The target is C-type lectin domain family 2 member L isoform X3, from Neognathae.

Target sequence: MCLETGQPTRGASWDSPALLDLEPCPDDWLYYKRKCYYHSGSVADWNSSQKFCSDFGASLAVIDHPQDLEFIVYRMRTIDFWIGLQKTENKFFWVNGESLNTNLFHVNISDDGDCVHINSAFVSTKKCSSQRNWLCTLGQFDPKTIS

Starting minibinder sequence: MKIEEIRKEIEKTLGIKAEIHQSGQEEDKIDGEQAQSSISAKIGKKEFLIAYSKKNSQIVLLDFNDRKSYSYKMPPEKALKKVLKILKKAKKEQ

Co-folded model of the target and the binder:
């Protein structure tokens, strides 16, 4: 039952082996805090955007903390994109099934539509048929994404 | 209030250049303008984004260097006054 794992790397004085199996992001994707982010160059409705992300083994973005949103806005210089958040029966759920943490996100939630986009600093609802840019995230293996 | 009026007031008050950013589709426009837009501003080494939602009557200020955000859901003239106070303080500290 003992596993012999890879050889230690030489040339750096660190002991953070948890990252040794992390694959690099695909070309044109941005690495940040163990996730890869892709900002689209084109527009689509929410469902088509999610299908695009899924074809790469990703999903529309799940944003864990407000600081991650600030980073994305800063690096992408984009002001409007779909994220992986939808309203169902007046509650918001991420595409990974988790509920929106309203203590972390101070969101101005509109009465329009059931799909969620970021516009600069605003998290708002819009009709899911609306076309806008989108943001994908691709993370490490997630037990929910392995079927 | 229009995003160009906000940009002009920032530039006049602070003596800096500021750039409007608009992205969205024709269906998002209200009276020929995007309902949500933003202004980027640089004060010395500090970078800011001033986001405006006409529909929400809201201005949000992102301070990228201090990693802080300020949200003002109120008439935009009043919100802008609060934003300018913060930007003036940042200018004095550079």
């Amino acid at each position: 039952m003992c596993l012999e794992t890879g050889q230690p790397t030489r040339g750096a004085s660190w002991d953070s082996p948890a990252l040794l199996d992390l694959e690099p992001c695909p070309d044109d994707w941005l690495y940040y805090k163990r996730k890869c982010y892709y900002h689209s160059g084109s527009v689509a409705d929410w469902n088509s955007s999610q299908k695009f992300c899924s074809d790469f083994g990703a999903s529309l973005a799940v944003i864990d903390h407000p600081q991650d949103l600030e980073f994305i806005v800063y690096r992408m210089r984009t002001i409007d994109f779909w994220i992986g958040l939808q309203k169902t029966e007046n509650k918001f759920f991420w595409v990974n099934g988790e509920s929106l943490n309203t203590n972390l996100f101070h969101v101005n939630i509109s009465d329009d539509g059931d799909c969620v986009h970021i516009n600069s600093a605003f998290v708002s609802t819009k009709k899911c048929s609306s076309q806008r840019n989108w943001l994908c995230t691709l993370g490490q293996f997630d037990p929910k994404t392995i079927s | 209030m229009k995003i160009e009026e906000i940009r002009k007031e920032i530039e006049k008050t602070l003596g800096i250049k500021a750039e409007i950013h608009q992205s969205g589709q024709e269906e998002d426009k209200i009276d020929g303008e995007q309902a949500q837009s933003s202004i980027s501003a640089k004060i010395g080494k500090k970078e800011f984004l001033i986001a405006y939602s006409k529909k929400n009557s809201q201005i949000v200020l992102l301070d990228f260097n201090d990693r802080k955000s300020y949200s003002y859901k109120m008439p935009p003239e009043k919100a802008l006054k609060k934003v300018l106070k913060i930007l003036k303080k940042a200018k004095k500290e550079q």

All structures and outcomes here come from computation, not from experiment.

The first design carries E27K and D28V, and it is predicted to bind far worse than the start. The binder's loop residue Asp28 originally forms salt bridges with the target's Lys126 and Arg132, while its neighbor Glu27 has no consistent partner. The variant cannot be placed reliably, so its contacts are unknown. Removing two acids and adding a lysine probably suits this basic patch poorly.

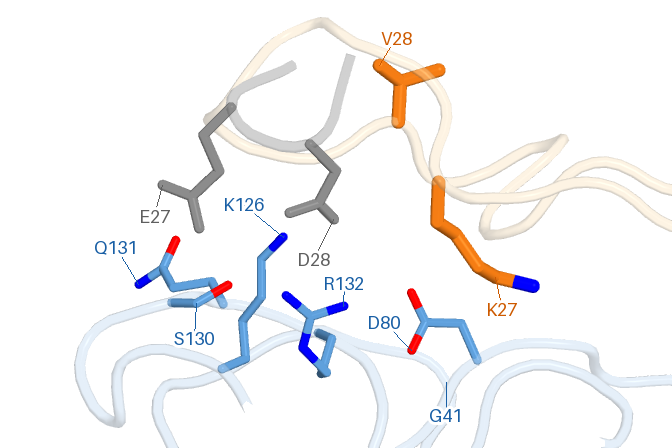
E27K and D28V laid onto the earlier pose, with old side chains gray, new ones orange and target residues, including Lys126 and Arg132, blue. These views use one predicted model apiece and draw its polar contacts as dashes; a bond that most other predictions lack is treated as absent in the text.

The A35D, F64L form of the binder is predicted to grip the target more tightly, and it becomes the running best. Binder loop position 35 makes no lasting contact with either side chain, and Leu64 rests against the target's Tyr74 as the phenylalanine did. Elsewhere, the binder's Ser23 gains a backbone hydrogen bond to the target's Asn119. The fit may have adjusted subtly, but neither mutation can be credited alone.

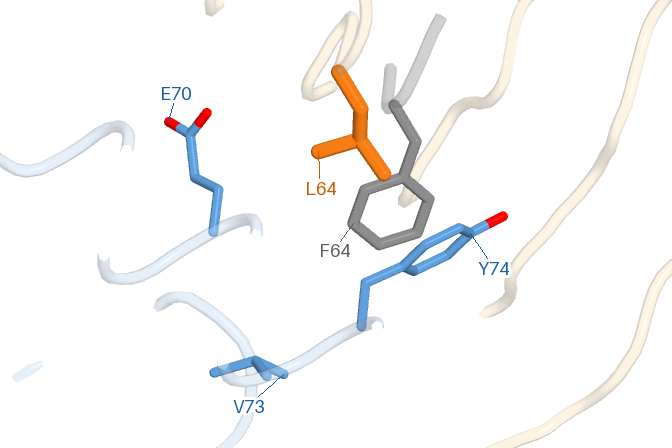
F64L beside the target's Glu70, Val73 and Tyr74.

E27D on the binder leaves predicted binding flat against the running best and is not kept. In the running best, the binder's Glu27 reaches the target's Ser130 and Arg132 through a hydrogen bond and a salt bridge. Aspartate, one carbon shorter, holds neither, which suggests that these contacts are dispensable.

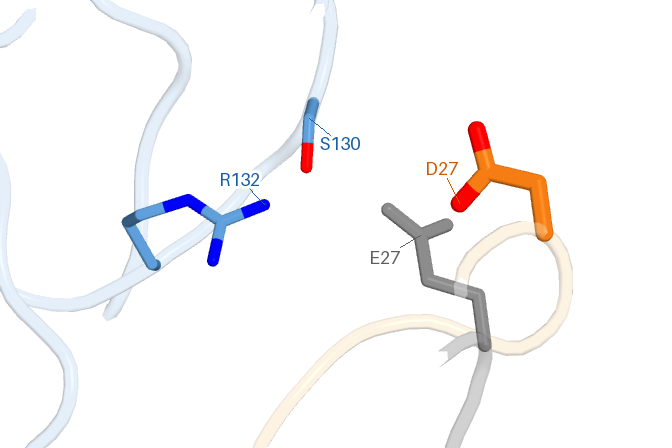
E27D near the target's Ser130 and Arg132.

With S23Y, G24H and Q36N, the design is expected to bind far worse. Beforehand, the binder's Ser23 lies against the target's Ile79, and binder Gly24 grazes target Asp80. Gln36, on the binder's second strand, contacts the target's Asn119 and Phe122 and hydrogen-bonds to its Ser124. No dependable arrangement emerges afterward. Bulky rings could crowd the loop, or the shorter amide could fall short of its partners.

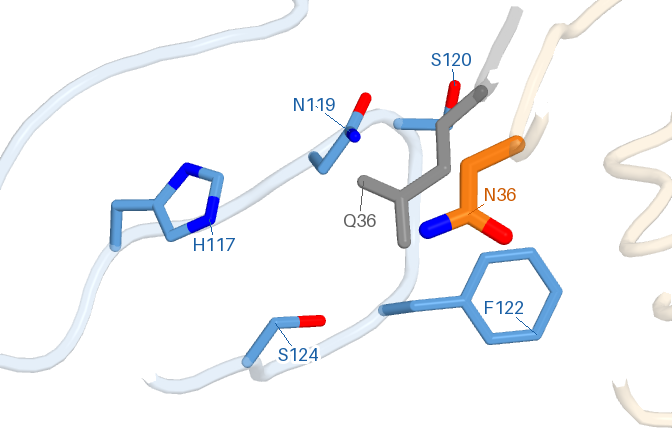
Q36N with the target's Asn119, Phe122 and Ser124.

The S23V form holds the target about as tightly in the model, so serine stays. Valine preserves both this loop position's packing against the target's Ile79 and its hydrogen bond to the target's Asn119. That bond uses the binder's backbone, so it can survive the loss of the hydroxyl.

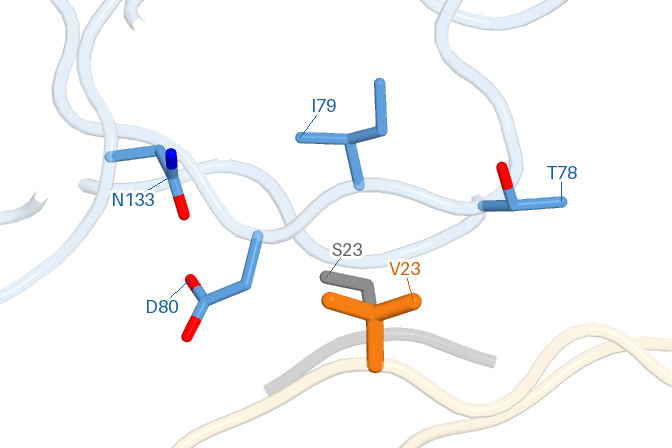
S23V beside the target's Ile79 and Asp80.

H21E, Q25G and L49I on the binder bring predicted binding down from the running best. On the binder's first strand, Glu21 replaces a glancing contact with a salt bridge to the target's Arg77, while binder position 49 remains marginal. However, glycine gives up binder Gln25's hydrogen bond to the backbone of target Gln131 and its packing against target Arg132. The binder's Ser23 also loses its contacts. These loop losses seem to outweigh the new charge pair.

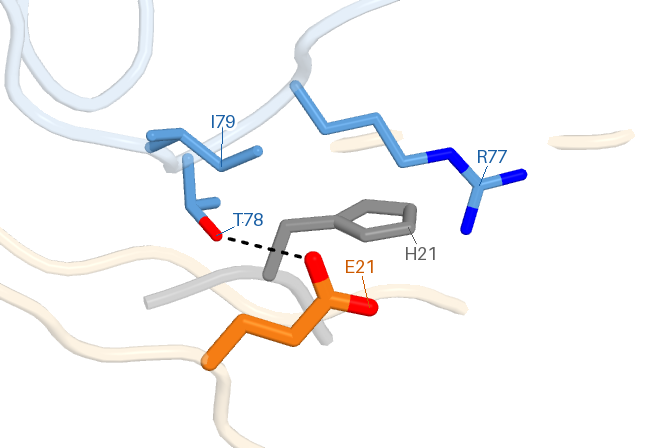
H21E near the target's Arg77, Thr78 and Ile79.

Here is the deal with the R67E variant: it is predicted to bind better, and it becomes the running best. Arg67, on the binder's fifth strand, lies against the target's Gln67 but also near the positive charge of the target's Lys33. Glutamate only brushes the target's Gln67 and Glu70. Relief of repulsion is a plausible reason, though with a target acid nearby too, the benefit may depend on the surroundings.

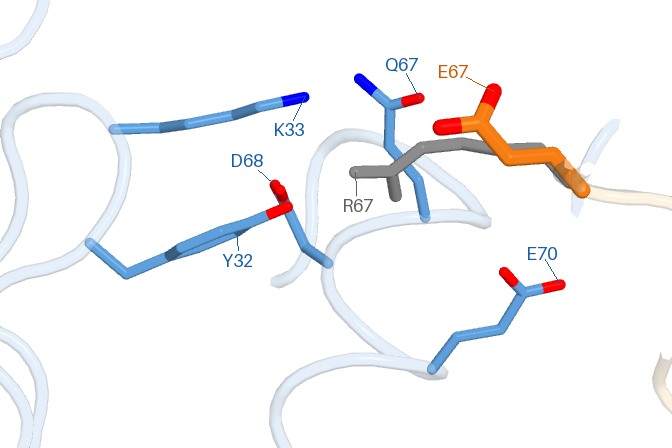
R67E among the target's Lys33, Gln67 and Glu70.

The Q34K, A51L form is computed to grip far less tightly. The binder's loop residue Gln34 only skims the target's Asn119, whereas Ala51, on the binder's third strand, sits directly against the target's Phe122. The variant has no trustworthy placement to inspect. Leucine may be too large for that space, although the added positive charge could also be responsible.

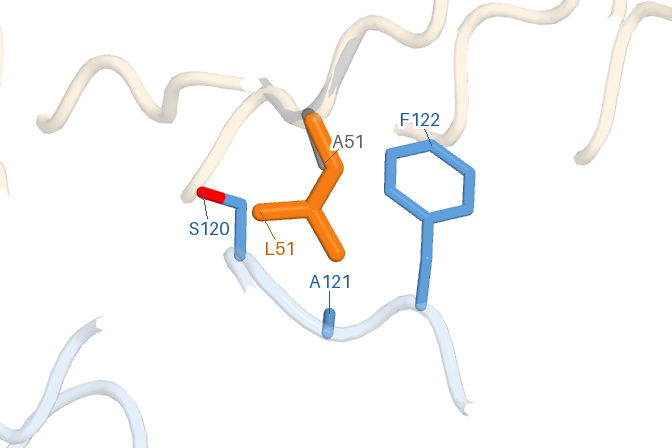
A51L laid onto the earlier pose, beside the target's Ser120, Ala121 and Phe122.

Q36S and S53T on the binder send predicted binding far below the running best. The binder's Ser36 still touches the target's Asn119 but loses glutamine's contact with target Phe122 and its hydrogen bond to target Ser124. Binder Thr53, on the third strand, meets that phenylalanine as serine did. The backbone bond from binder Ser23 also disappears, and new packing elsewhere does not compensate. Lost reach at position 36 is the likelier cause, though it is not tested alone.

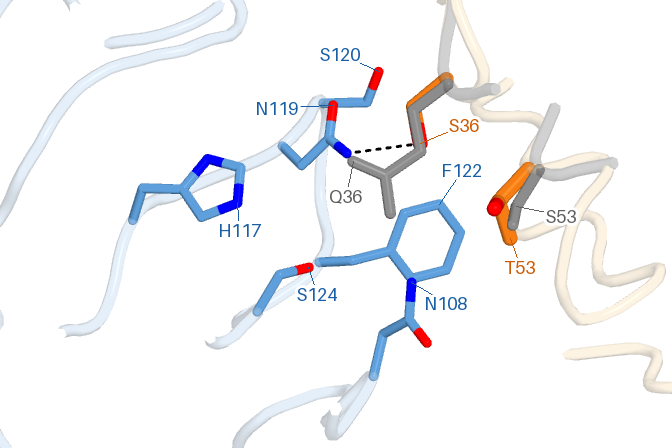
Q36S and S53T with the target's Asn119, Phe122 and Ser124.

With Q25P, N65D and K85E, the design is expected to bind better, and all three mutations carry forward. The binder's Pro25 keeps the packing against target Arg132 while giving up glutamine's contacts with target Gln131, and binder Ala51 gains contact with target Ser120. Binder positions 65, in a loop, and 85, in a helix, have no stable partner before or after. Proline may stiffen its loop in a useful shape, or the added negative charge may help from a distance.

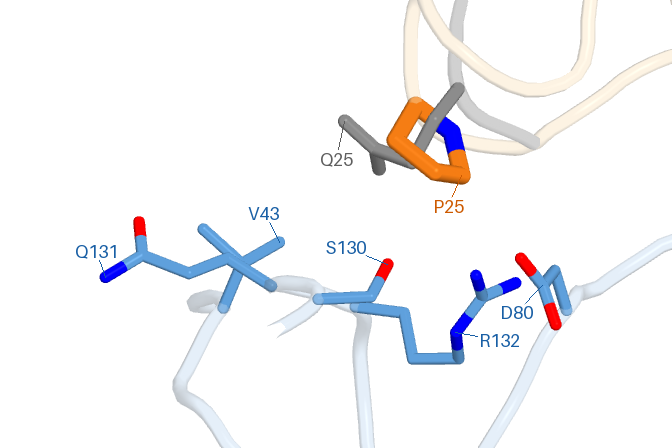
Q25P beside the target's Gln131 and Arg132.

The S23P, G24E, L64F form has a far weaker predicted grip, and the binder shifts on the target. Its Glu24 now bonds to the target's Ser130 and Arg132, and its Phe64 spreads across the target's Val73, Tyr74 and Arg77. But binder Pro23 loses serine's contacts with target Ile79 and Asn119, and binder Pro25 and Glu27 lose their partners. Proline restricts the backbone and lacks an amide hydrogen, so it may disrupt the loop here.

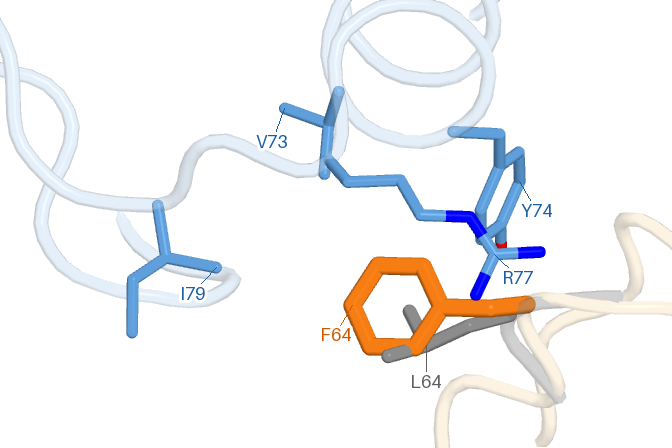
L64F near the target's Val73, Tyr74 and Arg77, with the old binder laid onto the new pose.

E27D, made on the current running best, leaves computed binding flat and is dropped. The shorter side chain again loses the hydrogen bond to the target's Ser130, while the binder's Lys55 gains one to the backbone of target Ser110. Two backgrounds now suggest that either acid serves.

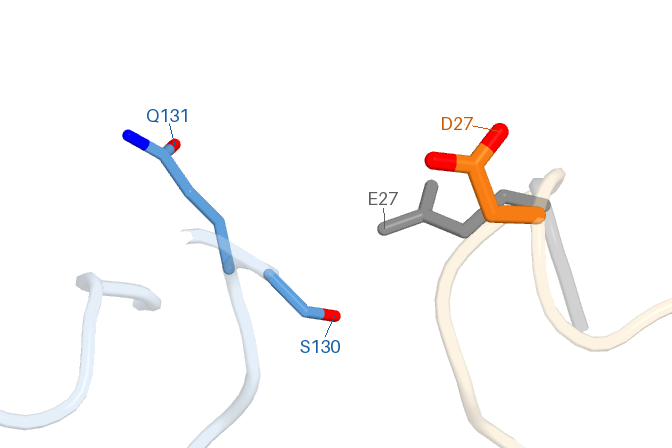
E27D near the target's Ser130 and Gln131.

As for the E67R variant, it is predicted to bind about the same, so glutamate stays. The binder's Glu67 now sits near the like-charged target Glu70, and arginine trades that for packing against target Gln67. Since the reversal does not undo the earlier gain, neither charge appears consistently preferred.

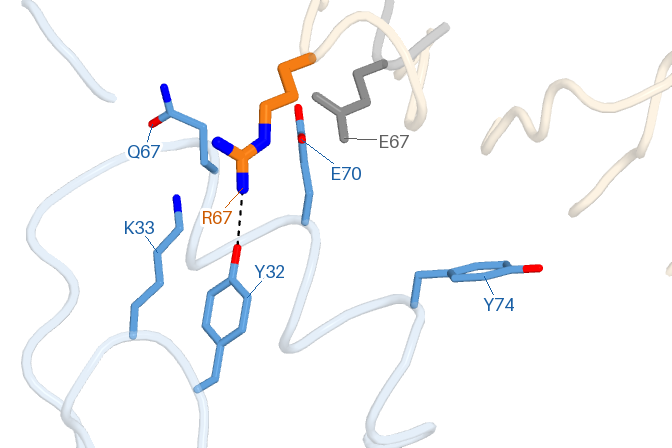
E67R among the target's Lys33, Gln67 and Glu70.

The S53N form is modelled to grip about as tightly and is not adopted. Asparagine rests on the target's Phe122 just as serine does. New polar contacts appear elsewhere, including a salt bridge from binder Asp35 to target Lys126, and the contacts do not explain why these bring no gain.

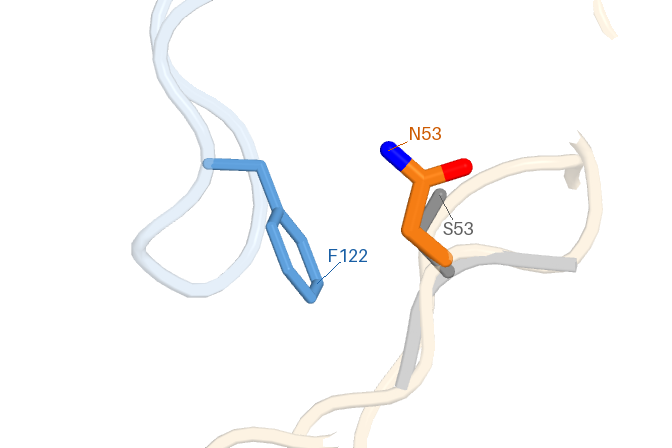
S53N against the target's Phe122.

P25E and Q34L on the binder take predicted binding sharply down from the running best. The binder's Glu25 exchanges packing on target Arg132 for bonds to target Lys126 and Ser130, and binder Leu34 loses a faint contact with target Asn119. Meanwhile, the binder's Glu27 and Asp28 lose their respective links to target Ser130 and Arg132. Another acid may compete with its neighbors, in a loop loosened by removing proline.

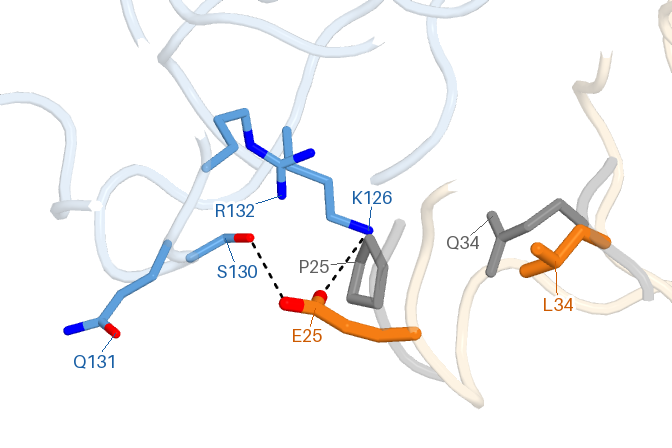
P25E and Q34L with the target's Lys126, Ser130 and Arg132, the old binder laid onto the new pose.

The best design overall carries Q25P, A35D, F64L, N65D, R67E and K85E. It is predicted to bind far better than the start, with a confidently modelled interface.

Final sequence: MKIEEIRKEIEKTLGIKAEIHQSGPEEDKIDGEQDQSSISAKIGKKEFLIAYSKKNSQIVLLDLDDEKSYSYKMPPEKALKKVLEILKKAKKEQ

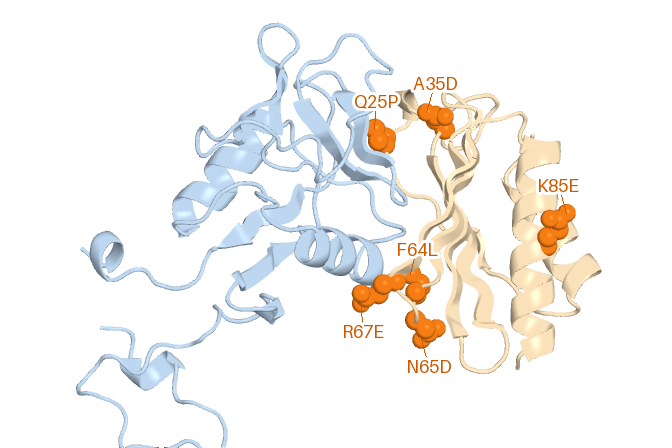
The whole final complex, with the target pale blue, the binder pale orange and side chains that differ from the start as orange spheres.

The predictions favor a binder whose strands gather around the target's Phe122, using Gln36, Ala51, Ser53, Gln58 and Val60. Binder position 36 appears to want a long polar side chain that reaches target Ser124, and position 51 a small one, while 53 accepts serine or asparagine. Leucine at binder position 64 supplies hydrophobic contact with target Tyr74.

In the binder's loop, they favor serine or valine at 23 against target Ile79, with the backbone bond to target Asn119 intact, proline at 25 against target Arg132, and aspartate at 28 facing that arginine and target Lys126. Binder positions 27 and 67 are more forgiving.

The cautions come from combined mutations, so each is tentative. The predictions disfavor stripping the loop's acids or crowding in more, placing proline or a bulky ring at 23, shortening Gln36 and enlarging Ala51. Here, designs that gain a salt bridge while losing established loop contacts are predicted to bind worse.